Substitutions in a nanobody against THEP1

The starting design was a 123-residue nanobody that lay with all three complementarity-determining regions (CDRs) against nucleoside-triphosphatase THEP1 from Taibaiella chishuiensis. Every structure and effect reported here was computed, not measured.

Target sequence: MMKEKKGQIYLFSRAIRTGKTTALYNWVQDRPGAAGILTPDVHNRRVIYDIATKRYHTFEVADSYGGEKITIGRFLFAKEAFARARDILAAAVAQHPAWLVIDEAGKLELEQGEGLEPAILNTVRSYQSGQQDGQLLIVVRDSLLPQAINRYGLQDAIVLSEHLP

Starting design: QVQLVESGGGLAKPGGSLRLSCVATGTIFNVYKVGWYRQAPGKDRELVAEIVLDLDINYADSVKGRFTISRDDAKNAVYLQMSDLKSEDTAVYYCNITKLRLKGEDFPEEDYWGQGTRVTVSS

Co-folded model of the target and the binder:
């Protein structure tokens, strides 16, 4: 039985199965006071969902978008969307939520230190330093889990693979 | 439970301006899209302007350069600034807010509509 502990960090190793983003979204809806970011696919477009404000924001964009774009694989993302996401994470940390969720730490963050960084690192450090009473949940793909543990110093984090806490 | 209340319609002369407002009576979460539609007598309701998420803004060709949609989330409000009005802009204007819920493997949309505000443009 998993015991609730103040400031606990969880790594949710994302299965490659359909429905995991939806399961995370539903899990979050049942937890008042949750904060953080989800990045679900909506109508074939990746979007940012701000958990605390329950607002959708642009993330993935078309080639016609007039602002700066970041290419990840074959997809284009608005550069300003990453800045907004970092601001959302910083604001969430400052509110000391019962649950802070980061969906997800990916290759851009873990291999290049870009995208949501340094906001993810700063968030992890806030929990590791004892500044937070709530829980932190970071979603990471199975293939990137060792890199996340090493980069953030998360050898003591609880790793989940099938069930959310 | 959410009610949308439009205001700002009325009578205008060609070349004139009006500003439509749409205010929600309760807290709105999970907003995906906001927009203005219009319906002239004997015609189908048509899109005038919309904001999808926060960066995707679309206008009907007939109003581009003359109308501007905006929103103020702190006030739960959506606006349509109308300039250089023409007689063909005469219609009842409807505010629309679409919520999107991620539930299961479906993304059901839930549309909310105001009762409309009349705009009449005549010389």
């Amino acid at each position: 039985m998993m015991k609730e502990k103040k400031g606990q960090i969880y790594l949710f190793s994302r299965a490659i199965r359909t429905g995991k983003t939806t399961a995370l979204y539903n899990w979050v809806q049942d937890r008042p006071g949750a904060a953080g970011i989800l990045t679900p696919d909506v109508h074939n477009r990746r979007v940012i969902y701000d958990i605390a404000t329950k607002r959708y924001h642009t993330f993935e964009v078309a080639d016609s978008y007039g602002g700066e774009k970041i290419t990840i694989g074959r997809f284009l993302f608005a550069k300003e969307a990453f800045a907004r996401a970092r601001d959302i994470l910083a604001a969430a940390v400052a509110q000391h939520p019962a649950w802070l969720v980061i969906d997800e730490a990916g290759k851009l963050e873990l291999e290049q230190g870009e995208g949501l960084e340094p906001a993810i690192l700063n968030t992890v450090r806030s929990y590791q330093s004892g500044q937070q009473d709530g829980q932190l949940l970071i979603v990471v793909r199975d293939s990137l889990l060792p890199q996340a543990i090493n980069r953030y110093g998360l050898q003591d984090a609880i790793v989940l693979s099938e069930h959310l806490p | 439970q959410v009610q949308l209340v439009e205001s700002g319609g009325g009578l205008a002369k060609p070349g004139g301006s009006l500003r439509l407002s749409c205010v929600a009576t309760g807290t709105i979460f999970n907003v995906y899209k906001v927009g203005w539609y219009r319906q002239a007598p004997g015609k189908d309701r048509e899109l005038v302007a919309e904001i999808v998420l926060d960066l995707d803004i679309n206008y009907a060709d007939s109003v581009k350069g003359r109308f501007t949609i905006s929103r103020d989330d702190a006030k739960n409000a959506v606006y349509l600034q109308m300039s250089d009005l023409k007689s063909e802009d005469t219609a009842v204007y409807y505010c629309n807010i679409t919520k999107l819920r991620l539930k299961g493997e479906d993304f059901p949309e839930e549309d909310y509509w105001g009762q409309g505000t009349r705009v009449t443009v005549s010389s």

Numbering is sequential along each chain, and residues are the nanobody's unless marked as target. CDR2 ran along target Tyr56 to Thr58, with Asp54 forming a salt bridge to target Arg84. CDR1 touched target His43 and Lys54, CDR3 reached target Tyr25 and Pro40, and framework Asp73 paired with target Arg55. Each mutant was compared with the parent, the best design so far, and replaced it only where stated.

1. N30K+L100P. Asn30 in CDR1 hydrogen-bonded to target Tyr49 and Lys54, while Leu100 in CDR3 lay against target Val42 and Tyr56. The mutant was predicted to underperform the parent. Lys30 touched target Lys54 but made neither bond, and Pro100 lost target Val42 and a backbone hydrogen bond to target Tyr56. Proline's constrained backbone, which lacks an amide hydrogen, may have fitted poorly.

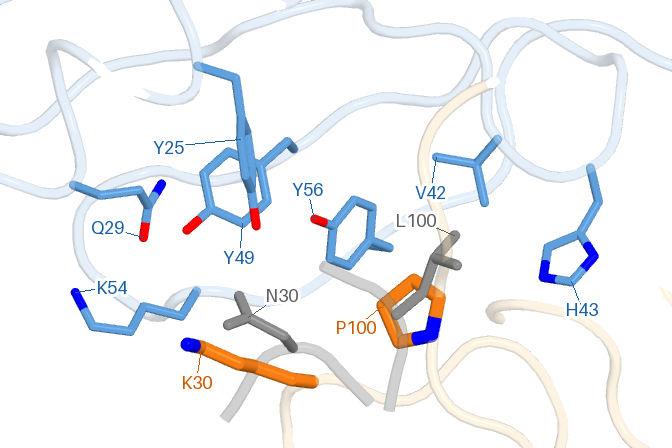
N30K+L100P near target Val42, Tyr49, Lys54 and Tyr56, with old side chains gray, new ones orange and target residues blue. Throughout, dashed lines are the polar contacts of just the one model drawn; the description keeps to bonds found in a majority of the models.

2. L53I+L102Y. Leu53 in CDR2 covered target Val47 and Tyr56 to Thr58; Leu102 in CDR3 met target Tyr25 and Pro40. The substitutions reduced predicted affinity. Ile53 kept the same partners, but Tyr102 lost target Pro40 and CDR1 released target Lys54. A hydroxyl at 102 may have suited this largely nonpolar patch poorly.

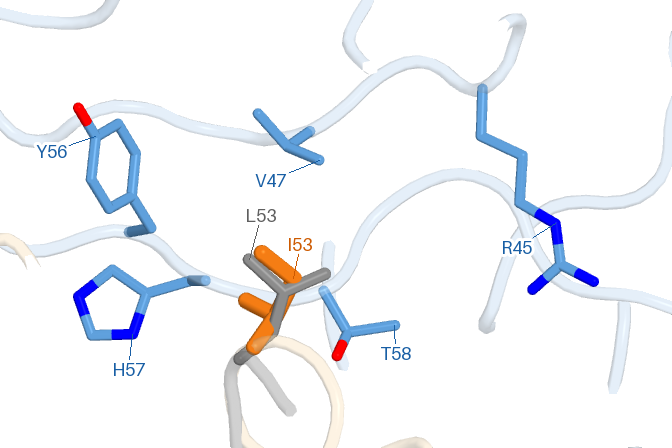
L53I beside target Val47, Tyr56, His57 and Thr58.

3. L53N+K103T. Leu53 rested on the strand around target Tyr56, while Lys103 in CDR3 only grazed target Thr22 and Asn26. Predicted affinity was far lower than the parent's. The mutant could not be placed reliably, so a penalty for burying the polar Asn53 is only a guess.

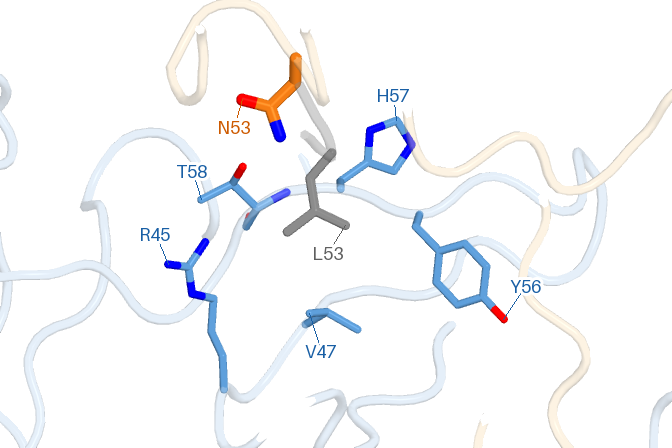
L53N laid onto the parent's pose, near target Val47 and Tyr56 to Thr58.

4. L102F+E105P. Leu102 contacted target Tyr25 and Pro40, and Glu105, also in CDR3, brushed target Thr22. The modelled interaction benefited, and this mutant became the parent. Phe102 nestled among target Tyr25, Gln29, Leu38, Tyr49 and Tyr56, while Pro105 stayed peripheral. The ring may have filled this aromatic patch better, or proline may have steadied the loop.

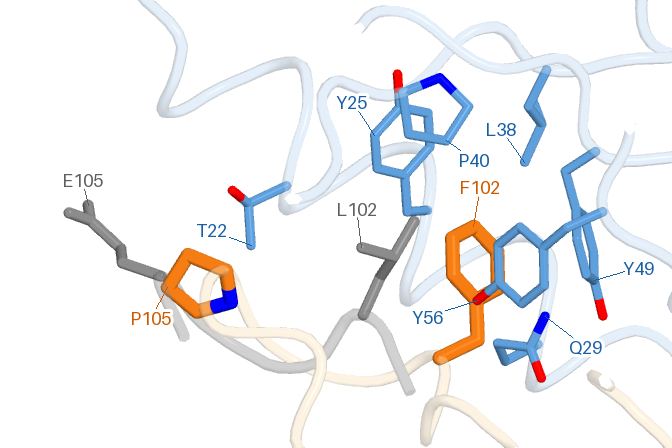
L102F+E105P with target Thr22, Tyr25, Leu38, Tyr49 and Tyr56.

5. F102H+E109N. Phe102 occupied the aromatic patch, and Glu109 in CDR3 leaned on target His43. The computed verdict was strongly detrimental. His102 made only a backbone hydrogen bond to target Tyr25, while Asn109 kept its contact with target His43 and added a hydrogen bond. Lost nonpolar packing at 102 plausibly outweighed these bonds.

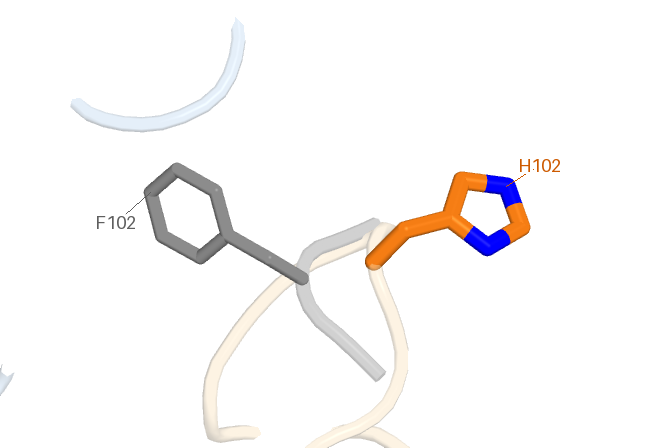
F102H with the parent laid onto the new pose and no target residue close enough to draw.

6. Y32F+L100N. Tyr32 in CDR1 hydrogen-bonded to target His43, and Leu100 sat on target Val42 and Tyr56. The prediction placed the mutant far below the parent. The nanobody shifted, Phe32 touched target Val42 and His43 without the bond, and Asn100 scarcely reached leucine's partners. A polar amide was probably a poor replacement on that hydrophobic surface.

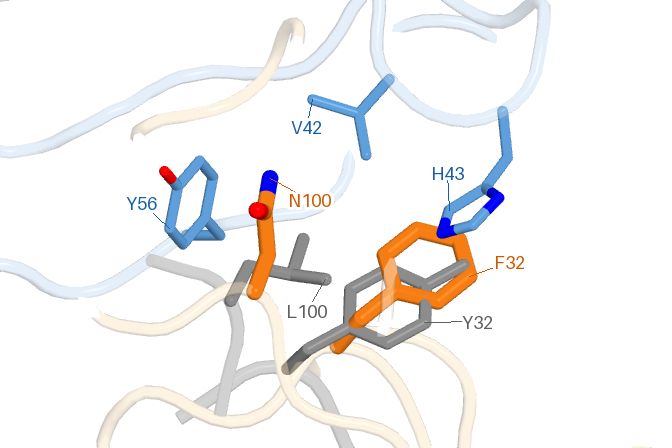
Y32F+L100N beside target Val42, His43 and Tyr56.

7. F102L+P108V. Phe102 lay in the patch around target Tyr25, whereas Pro108 in CDR3 had no lasting contact. The mutant was predicted to roughly match the parent. Leu102 touched target Thr22 and Tyr25, and Val108 stayed clear. Leucine thus seemed adequate here, which cautions against crediting phenylalanine alone for mutant 4.

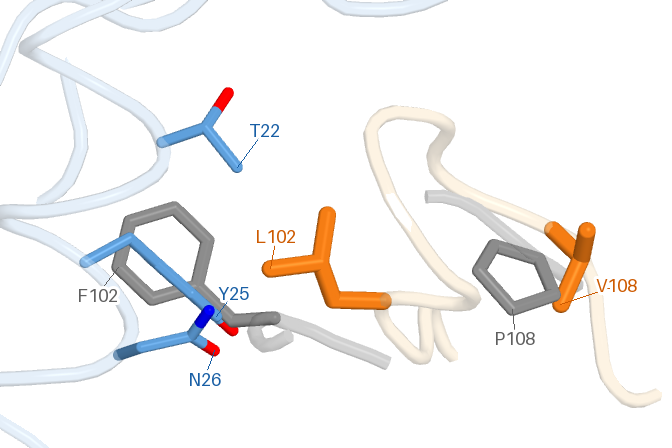
F102L+P108V near target Thr22, Tyr25 and Asn26, with the parent laid onto the new pose.

8. Y32V+F107L. Tyr32 engaged target His43, and Phe107 in CDR3 covered target Pro40 and Val42. The substitutions reduced expected affinity. Val32 met target Tyr56 instead, and Leu107 only skimmed target Thr22 and Tyr25. The smaller side chains apparently could not hold the target loop from Pro40 to His43.

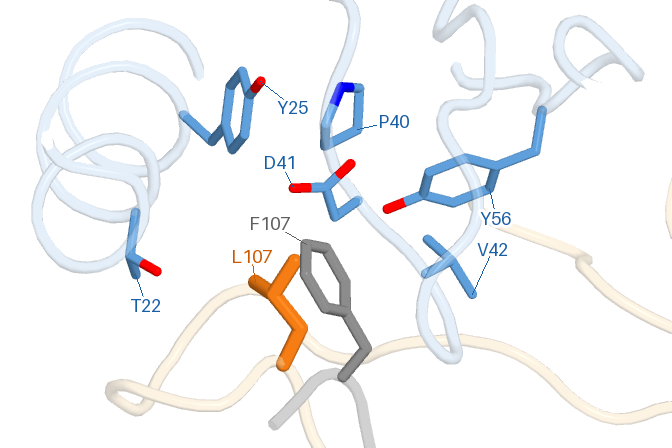
F107L with target Thr22, Tyr25, Pro40 and Val42.

9. F29Y+L53G. Phe29 in CDR1 rested on target Lys54, and Leu53 on target Val47 and Tyr56 to Thr58. Predicted affinity was higher, and this mutant became the parent. Both new residues made only glancing contact, but the nanobody shifted and Tyr32 settled onto target Val42, Val47 and Tyr56. Removing the leucine side chain may have made room for this, although Tyr29 could also have contributed. Asn30 and Tyr32 lost their hydrogen bonds to the target, suggesting that these were dispensable.

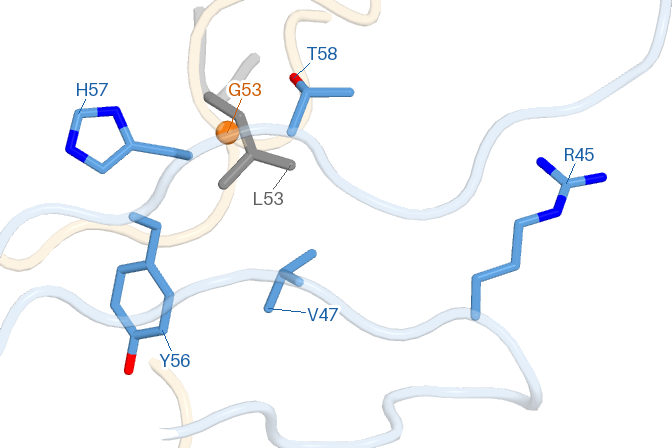
L53G beside target Val47, Tyr56, His57 and Thr58.

10. L55V+F107N. Leu55 in CDR2 contacted target Thr58 and Glu80, while Phe107 now spanned target Thr21 and Pro40 to Val42. The modelled interaction suffered greatly. No dependable pose emerged, so new contacts could not be assigned, but losing the broad aromatic surface at 107 is a plausible cause.

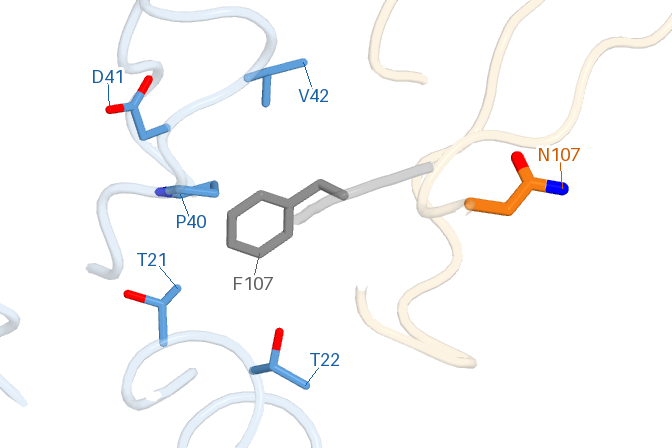
F107N laid onto the parent's pose, near target Thr21 and Pro40 to Val42.

11. D106R+E110Y. Neither Asp106 nor Glu110, both in CDR3, touched the target consistently. The computed verdict was strongly detrimental. The new residues made no steady contact either, so direct contacts do not explain the result. Asp56 gained a salt bridge to target Arg45, but Gly104 lost target Thr22 and Pro105 lost target Arg17, perhaps reflecting an altered loop shape or charge.

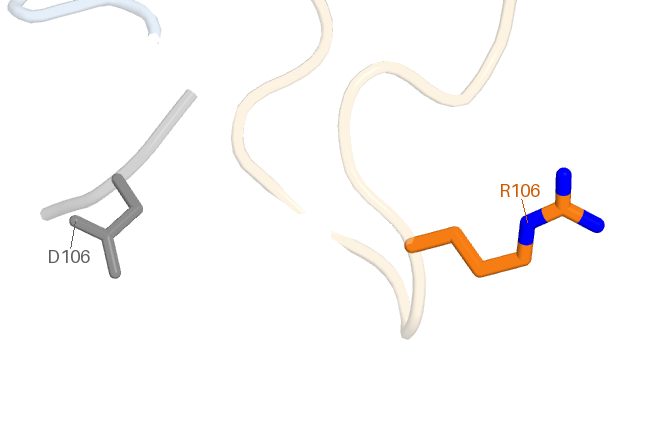
D106R with the parent laid onto the new pose and no target residue within drawing range.

12. D56W+G104D. Asp56 in CDR2 and Gly104 in CDR3 made backbone hydrogen bonds to target Thr58 and Thr22, respectively. The prediction put the mutant far below the parent. Trp56 kept its bond and reached target Arg45, Val61, Ala62 and Tyr65, but Asp104 and Pro105 came away from the target. CDR3 may have needed a backbone shape accessible to glycine.

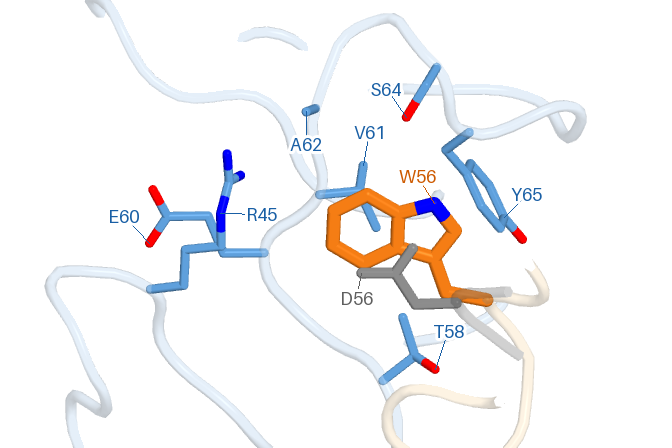
D56W among target Arg45, Thr58, Val61, Ala62 and Tyr65.

13. L100Y+P105S. Leu100 touched target Val42 and Tyr56, and Pro105 lay against target Arg17. The mutant was predicted to underperform the parent. Tyr100 kept both partners and Asn30 regained its hydrogen bonds, but Ser105 had no stable contact, and Phe102 and Gly104 lost target Thr22. A looser CDR3 tip may have been responsible.

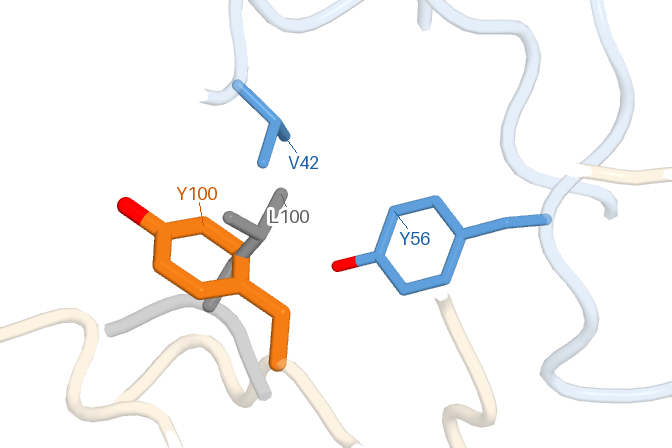
L100Y beside target Val42 and Tyr56.

14. F102Y+F107L. Phe102 now met target Thr22, Tyr25 and Pro40, while Phe107 covered target Thr21 and Pro40 to Val42. The substitutions sharply reduced predicted affinity. Tyr102 touched target Tyr25 and Gln29, and Leu107 only target Tyr25. Both had left target Pro40, echoing mutants 2 and 8 and suggesting that this loop mattered.

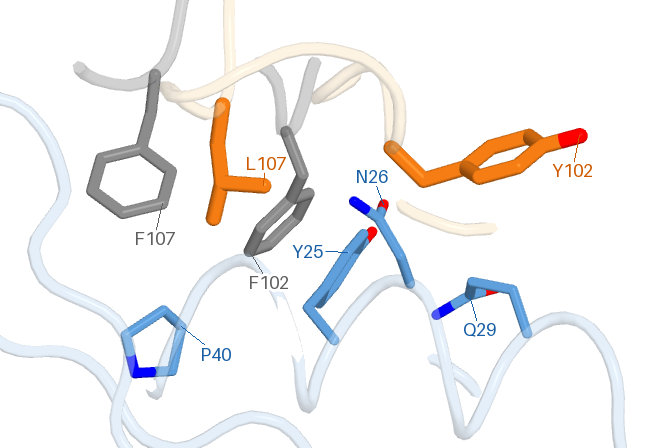
F102Y+F107L near target Tyr25, Gln29 and Pro40, with the parent laid onto the new pose.

15. L55I+F107E. Leu55 lay against target Thr58 and Glu80, and Phe107 against target Thr21 and Pro40 to Val42. Expected affinity was far lower than the parent's. Ile55 preserved leucine's contacts, whereas Glu107 held none. A carboxylate was probably ill suited to a mostly nonpolar site beside target Asp41.

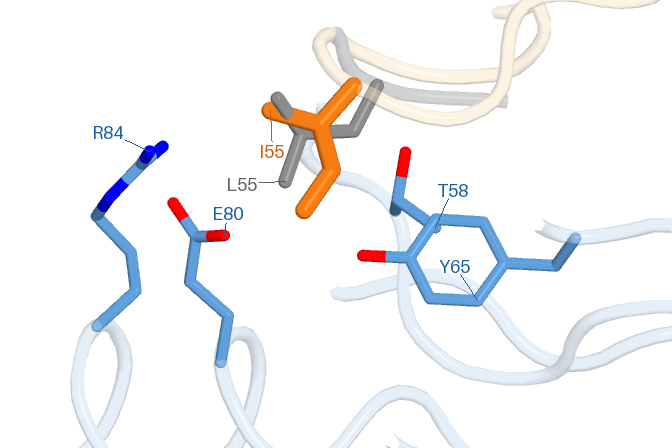
L55I with target Thr58, Tyr65, Glu80 and Arg84.

The best design was mutant 9, carrying F29Y+L53G+L102F+E105P. It was predicted to bind better than the starting design, with moderate confidence in the modelled interface.

Final design: QVQLVESGGGLAKPGGSLRLSCVATGTIYNVYKVGWYRQAPGKDRELVAEIVGDLDINYADSVKGRFTISRDDAKNAVYLQMSDLKSEDTAVYYCNITKLRFKGPDFPEEDYWGQGTRVTVSS

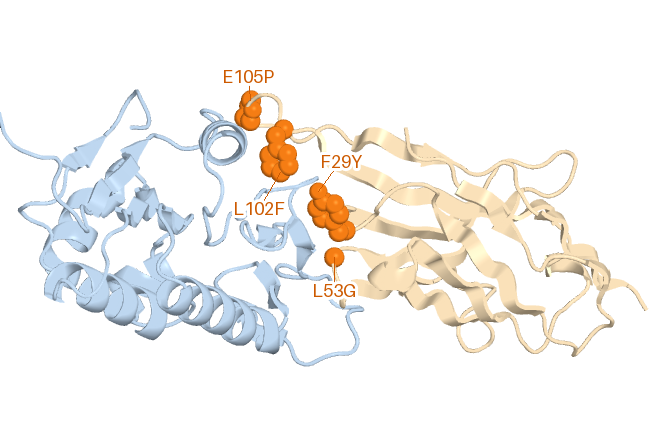
The final complex, with the target pale blue, the nanobody pale orange and side chains that differ from the start as orange spheres.

Because substitutions always came in pairs, preferences at single positions are inferences. The predictions favor a hydrophobic CDR3 face: leucine at 100 on target Val42 and Tyr56, phenylalanine or perhaps leucine at 102 against target Tyr25, and phenylalanine at 107 over target Pro40 to Val42. They also favor keeping Gly104 and Pro105 at the tip, next to target Thr22 and Arg17.

In the favored pose, glycine at 53 accompanied Tyr32 packing on target Val42, Val47 and Tyr56, and the CDR2 backbone hydrogen-bonded to target Thr58. Asp54 and Asp73 formed salt bridges with target Arg84 and Arg55, though neither was varied. The predictions argue against more polar side chains at 100, 102 or 107, a smaller one at 107, and replacing Asp106 and Glu110 together. Extra contacts elsewhere did not make up for a loosened CDR3.